The starting design was an 83-residue helical minibinder that laid its first two helices against a largely helical face of its target, a bacterial Hpt domain-containing protein. All structures and outcomes described here were computed, and none was measured in an experiment.

Target sequence: MFDLNKVMEMVEGDKELLKELLNLFFSDYPEKLAKIHHALEKNDAKTVYETAHSLKGACGNLGLSRAYNLSLEIEKMCKEGKLERVEEAYKKLVKELDEFKQFVSDINL

Starting binder sequence: MSLQEEALKILKSLLSKMEKNPKSPPSYIRIAKWLIEMLGEAGDDLETIMQMANIAEQVLRQTKDEEGIKAIIKLKKEIEEAM

Predicted complex (target, then binder):
């Protein structure tokens, strides 16, 4: 379950800043997920690692603990040379971020 | 508006708020760093990104945020290596 209280604390109650940051994230994450998927098809562990690292940072800033941990798992699998294990974590990450986007849409900030 | 244009607009607005408010929240520094990193990841104009990092550093020094100053100096070195 998502906790927008942590995100609102990050922006010190500035609702307009929060809306801008969330909109930016919603424009950014689908492109990064697509980049990970394409890199997986090419067996490009470096690109998977770097892109997951970027998503991990964004998720951490937004207090998205599950998405953060999934991104971290992907990073670790890349470092261990276990790219074949990434697909399952990737699918969960896609679902988690899409659910977050839907959740934010439903609460109509 | 592109992702980079949106990130830059938010960053400029945030840095302006931080400049006007000497008690800027510590989380604003984390947000500024995030936006600068996003701009750098996009491979945009690194000179412009460095200029934004310099403004962020100036703000951090005005607020005497020592940990923020260390973080932004590290980020600036990474940007310089990319240039």
């Amino acid at each position: 379950m998502f906790d927008l209280n942590k995100v609102m604390e990050m922006v010190e109650g500035d609702k307009e800043l929060l809306k801008e940051l969330l909109n930016l994230f919603f424009s950014d994450y689908p492109e990064k997920l697509a980049k990970i998927h394409h890199a997986l098809e090419k067996n490009d562990a470096k690109t998977v690692y770097e892109t997951a690292h970027s998503l991990k940072g964004a998720c951490g800033n937004l207090g998205l603990s599950r998405a953060y941990n999934l991104s971290l798992e992907i990073e670790k699998m890349c470092k261990e040379g276990k790219l074949e294990r990434v697909e399952e974590a990737y699918k969960k990450l896609v679902k988690e971020l899409d659910e977050f986007k839907q959740f934010v849409s439903d609460i109509n900030l | 508006m592109s992702l980079q244009e949106e990130a830059l607009k938010i960053l400029k607005s945030l840095l302006s708020k931080m400049e006007k408010n000497p008690k800027s929240p510590p989380s604003y520094i984390r947000i500024a760093k995030w936006l600068i990193e996003m701009l750098g990841e996009a491979g945009d104009d690194l000179e412009t990104i460095m200029q934004m990092a310099n403004i962020a550093e100036q703000v951090l020094r005005q607020t005497k945020d020592e940990e923020g100053i260390k973080a932004i100096i590290k980020l600036k070195k990474e940007i310089e290596e990319a240039m």

On the binder's first helix, L3, A7 and I10 gathered around target L24, while K17 formed a salt bridge with target D14. On the second, S27 and Y28 hydrogen-bonded to the target backbone at M10 and V11, and I31 lay against target M10 and L21. Farther along, binder W34 sat among target L21, A58, N61 and L62, binder M38 met target L24, and binder E41 reached target K32 and S54. Each step edited the working design, meaning the best binder up to that point.

The first step, E41R in the second helix, came out behind the starting design in the prediction. The glutamate had formed a salt bridge with target K32 and a hydrogen bond with target S54. Arginine found no lasting partner, and the bond from binder Y28 to the target backbone also disappeared. A positive side chain probably suited the neighborhood of a lysine poorly, and E41 was kept.

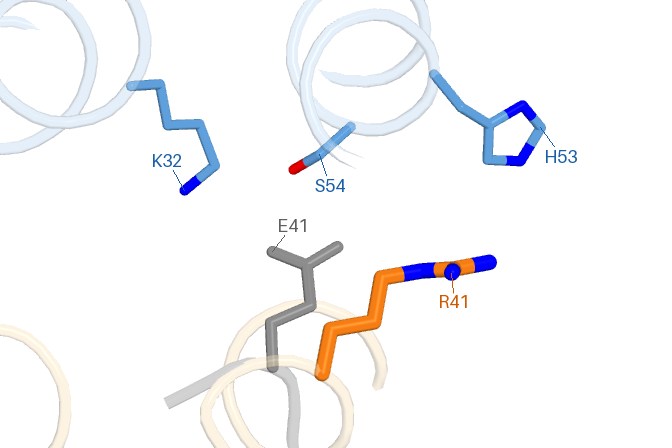
E41R near target K32, H53 and S54, with the old side chain in gray, the new one in orange and target residues in blue. Dashes in these pictures mark polar contacts in a single prediction; the discussion ignores those that don't recur across predictions.

The second step combined M38L in the second helix with D65N in a loop, and computed binding went up. Leucine rested against target L24 as methionine had, while binder position 65 had no steady contact in either form. The less flexible leucine may have made the same nonpolar contact at a lower cost in motion, but the contacts did not explain the gain or separate the edits. Both entered the working design.

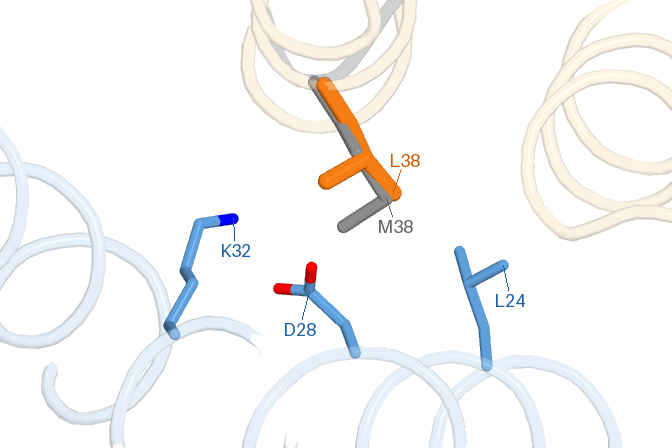
M38L with target L24, D28 and K32.

Changing that new leucine to arginine, L38R, was disfavored by the calculation. Arginine gained a salt bridge with target D28 but brought its charge close to target K32, and neither it nor binder L3 retained contact with target L24. The ion pair apparently could not pay for the nearby repulsion and lost nonpolar packing, so leucine stayed.

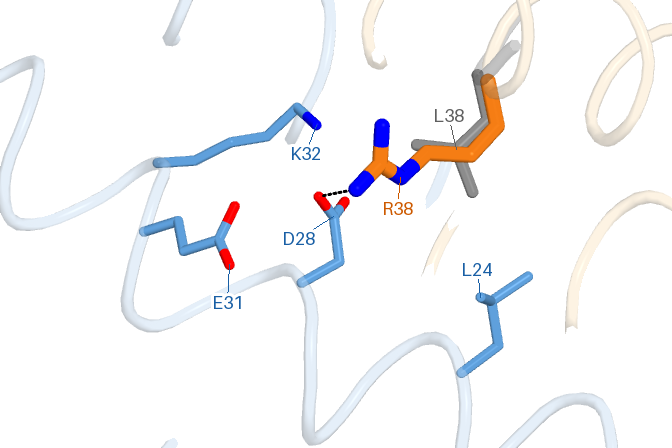
L38R with target L24, D28, E31 and K32.

With I31M, in the second helix, predicted binding was weaker. Methionine kept target L21, exchanged target M10 for V11 and N61, and made a hydrogen bond to N61 through its own backbone. Elsewhere, binder K9 paired with target E20, and binder W34 gained target L24 while losing L62. Despite these new contacts, the compact, branched isoleucine seemed the better fit, and it was retained.

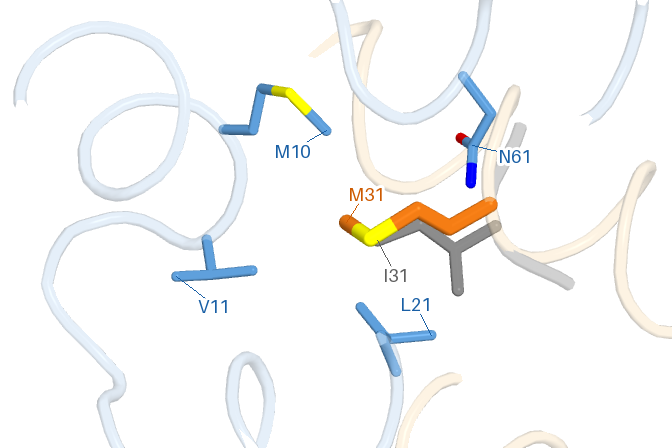
I31M among target M10, V11, L21 and N61.

Binder S27Y, near the start of the second helix, scored about level with the working design. Serine had hydrogen-bonded to the backbone of target M10; tyrosine bonded to that of N61 and spread across M10, V11 and N61. Its neighbors adjusted, with binder I31 moving from target M10 to N61, Y28 leaving target E12 and W34 leaving target L62. Gains and losses plausibly canceled, and the edit was not adopted.

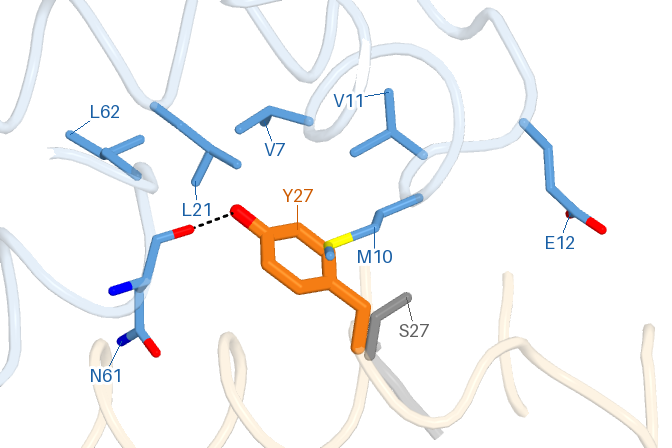
Binder S27Y with nearby target residues, including M10, V11, E12, N61 and L62.

The next step paired S27I with L38E, both in the binder's second helix, and computed binding went down. Isoleucine touched target M10 and V11 but could not replace the serine's hydrogen bond, and binder Y28 switched its own bond from target V11 to D14. Glutamate left target L24 to bond with K32 and S54, close to the like charge of target D28. The paired edits could not be judged separately, though either charge at position 38 had now met both a partner and a repelling neighbor. Neither edit was kept.

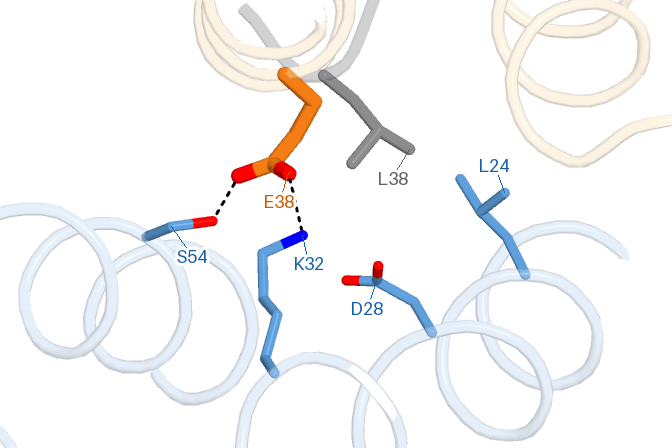
L38E with target L24, D28, K32 and S54.

E6Q in the first helix and G40L in the second together came out ahead in the prediction. Where glutamate had leaned on target L24, glutamine hydrogen-bonded to target S27, and binder I10 extended its reach to target L21. Position 40 made no steady target contact before or after. Removing a negative charge near an acidic target helix may have helped, as may replacing glycine with a good helix former. Both edits were carried forward, their individual shares unknown.

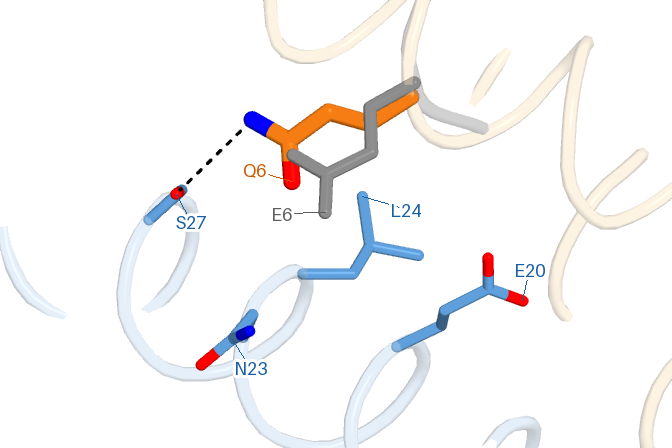
E6Q with target E20, N23, L24 and S27.

I10H, in the first helix, scored far below this new working design. Isoleucine had spanned target E20, L21 and L24. Histidine hydrogen-bonded to E20 but lost both leucines, and binder Y28 lost its bond to target V11. A polar link was apparently a poor substitute for covering this hydrophobic patch, and the edit was dropped.

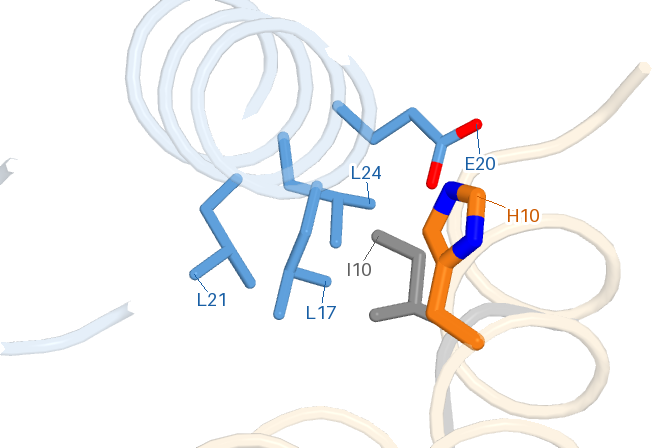
I10H with target L17, E20, L21 and L24.

Farther along the same helix, K17L left predicted binding essentially unchanged. The salt bridge to target D14 vanished, and leucine only grazed that residue. Exposed ion pairs often contribute little because water solvates the separated charges well, which may have been the case here. The working design kept its lysine.

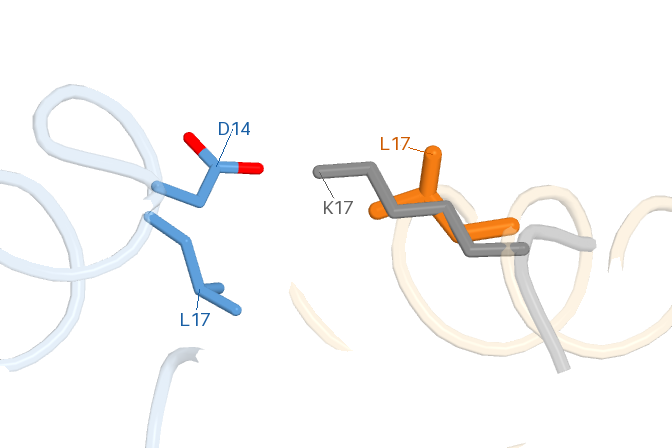
Binder K17L beside target D14 and L17.

The calculation was similarly indifferent to L3P, at the start of the first helix, combined with M83Q at the binder's far end. Proline kept target S27 and D28 and traded L24 for E31, while binder Q6 gained a hydrogen bond to the backbone of target L24. Position 83 had no lasting target contact. Proline is often tolerated in a helix's first turn, which may explain the lack of a penalty. Neither edit was taken up.

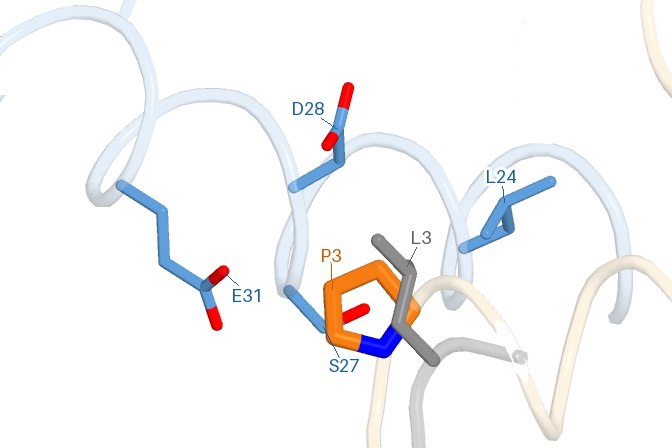
L3P with target L24, S27, D28 and E31.

R30Q and E41L, both in the second helix, made predicted binding much weaker. Arginine had only brushed target M10 and N61, and glutamine held no steady contact. Leucine at 41 could not reproduce the bonds to target K32 and S54. The whole binder shifted, detaching its L3 from the target and bringing its D45 near the like-charged target E31. Together with E41R, this suggested that the glutamate helped to position the binder, although R30Q could have contributed. The pair was discarded.

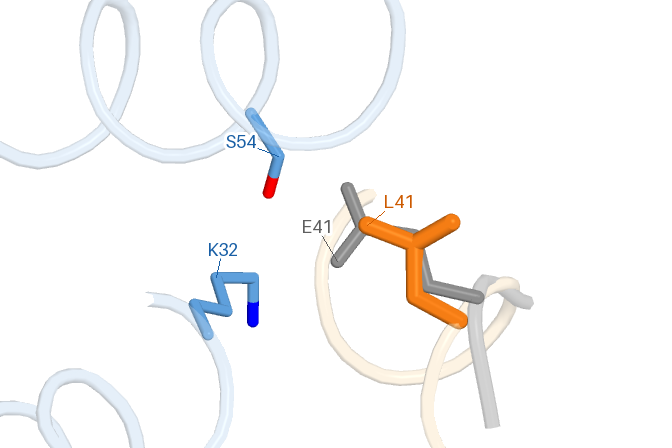
E41L beside target K32 and S54.

I49V, in the third helix, was favored by the calculation and joined the working design. Neither side chain made steady contact with the target, so the interface offered no explanation. Removing a single methyl group may have eased the packing of the binder's own helices.

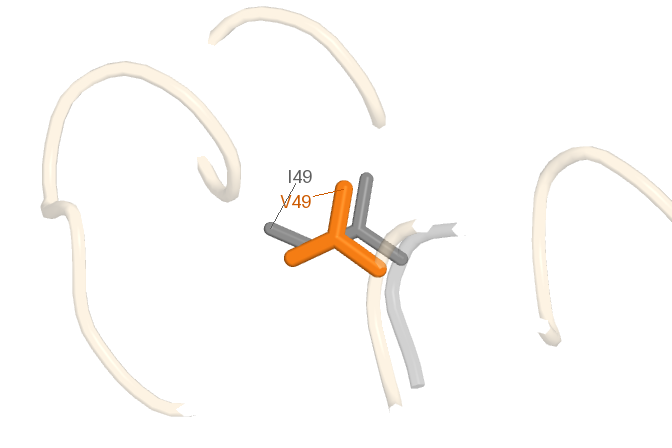
I49V, with no target residue close enough to be drawn.

A step combining L3V in the first helix with I73E in the fourth came out roughly even in the prediction. The shorter valine still met target S27 and D28 but no longer L24, whose backbone gained a hydrogen bond from binder Q6. Position 73 stayed out of the interface. As with proline, position 3 seemed tolerant of a smaller residue, and the working design remained as it was.

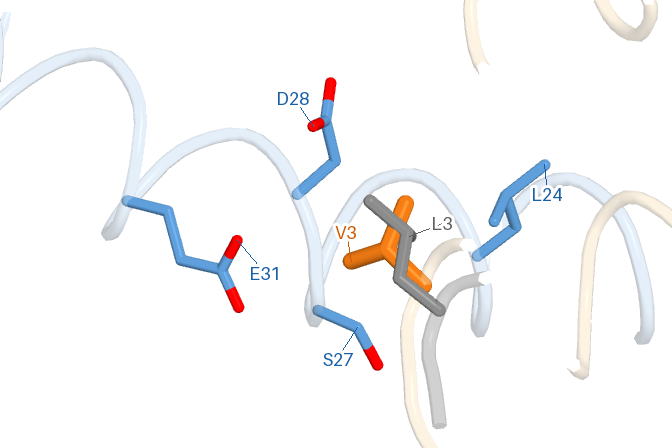
L3V with target L24, S27, D28 and E31.

Computed binding also held steady when L14V and K17L were made together in the first helix. Valine settled against target L17, which the original leucine had only skimmed, but binder Y28 lost its contact with that same residue. The salt bridge to target D14 was again absent without evident cost. One nonpolar contact seemed to have replaced another, and the edits were set aside.

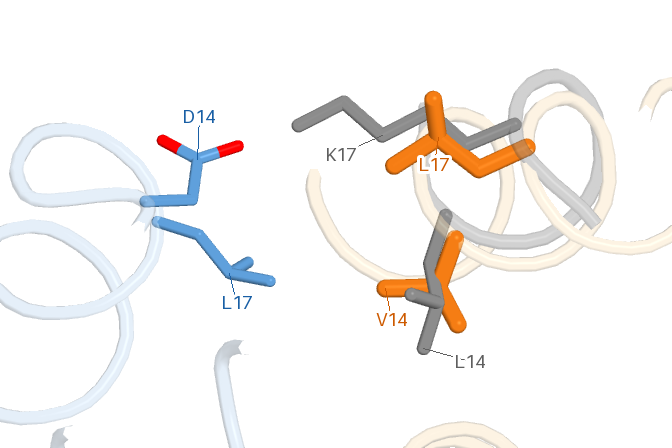
Binder L14V and K17L beside target D14 and L17.

Y28M, in the second helix, scored below the working design. Tyrosine had lain across target V11, E12 and L17 while hydrogen-bonding to the V11 backbone; methionine kept only E12. Binder Q6 also lost its bond to target S27, and W34 its contact with target L21. The site appeared to reward a broad ring tipped with a hydroxyl, and tyrosine stayed.

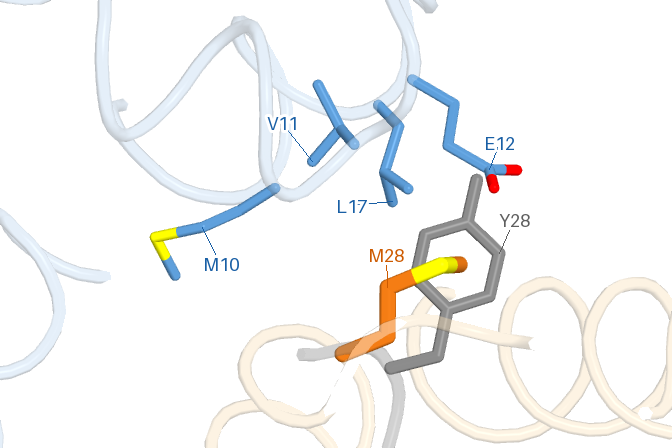
Y28M with target M10, V11, E12 and L17.

When two aromatic residues of that helix were replaced at once, by Y28L and W34L, computed binding fell sharply. Leucine at 28 made only glancing contact with the tyrosine's former partners. Leucine at 34 retained target N61 but gave up L21, A58 and L62. It was probably too small to cover either site, although this step did not isolate the cost of losing tryptophan. Both rings were retained.

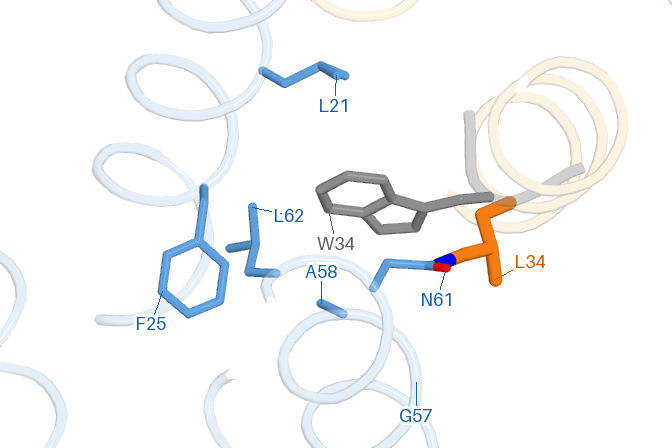
W34L among target L21, F25, G57, A58, N61 and L62.

L35W with L38V, also in the second helix, came out far behind in the prediction. Leucine at 35 had scarcely reached the target, whereas tryptophan pressed against target L21, L24 and F25. Binder W34, however, lost target L21, and valine at 38 lost target L24, only brushing D28. The added ring may have crowded its neighbor, the valine may have been too short, or both. Neither was carried forward.

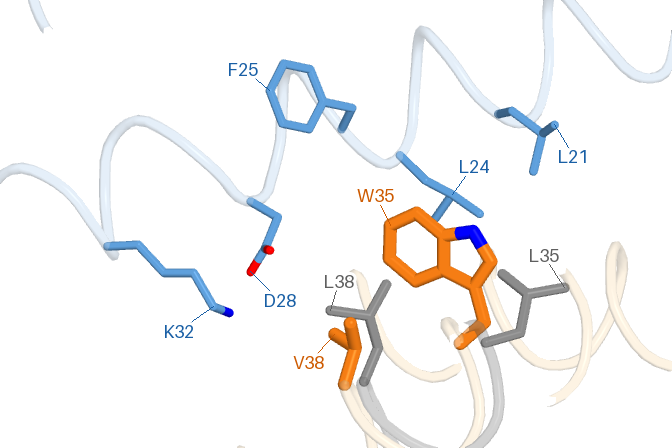
L35W and L38V with target L21, L24, F25, D28 and K32.

L14I in the first helix and I31K in the second were together disfavored by the calculation. Isoleucine at 14 made firmer contact with target L17. Lysine kept target L21 and hydrogen-bonded with N61 but left M10. Although binder K9 gained a salt bridge to target E20, binder W34 lost target L21 and L62, and Q6 lost its bond to target S27. The resemblance to I31M suggested that long, flexible side chains at 31 disturbed the neighboring tryptophan. These edits were also dropped.

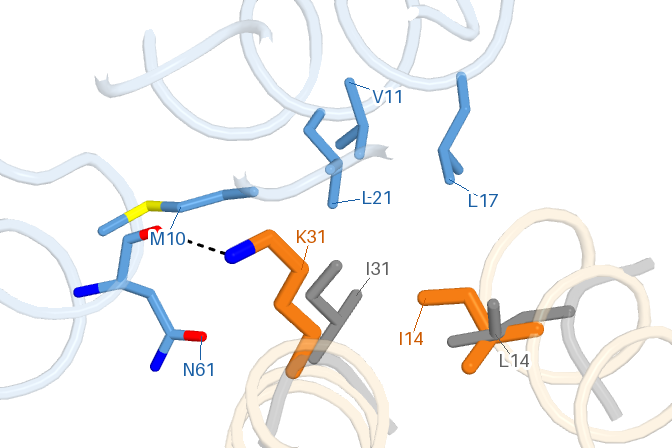
I31K and L14I with target M10, V11, L17, L21 and N61.

The best design overall therefore carried E6Q, M38L, G40L, I49V and D65N. It came out far ahead of the start in the prediction, and its interface was modelled with confidence.

Final binder sequence: MSLQEQALKILKSLLSKMEKNPKSPPSYIRIAKWLIELLLEAGDDLETVMQMANIAEQVLRQTKNEEGIKAIIKLKKEIEEAM

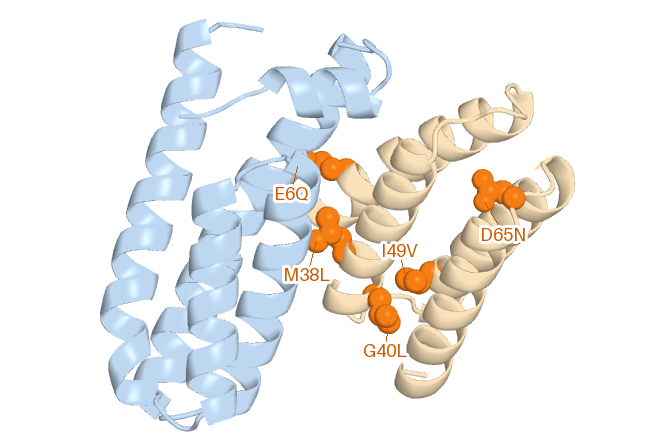
The final complex, with the target in pale blue, the binder in pale orange and side chains that differ from the start as orange spheres.

Taken together, the predictions favored a binder that covered the nonpolar surface around target L21 and L24 with closely fitting side chains: isoleucine at binder positions 10 and 31 and, on the evidence of paired edits, tryptophan at 34 and leucine at 38. Around that center they favored tyrosine at 28, bonded to the backbone of target V11, and glutamate at 41, facing target K32 and S54. Glutamine at 6, leucine at 40 and asparagine at 65 belonged to favorable pairs, and valine at 49 helped without steady target contact. Binder positions 3, 14, 17 and 27 each tolerated some change.

The calculation disfavored a polar residue at binder position 10, long flexible chains at 31, charge at 38, and loss of the ring at 28 or the acid at 41. Extra bulk at 35 combined with a shorter residue at 38 also fared poorly. New hydrogen bonds and salt bridges did not rescue predicted binding when they came at the expense of the nonpolar side chains at 10, 31 or 38.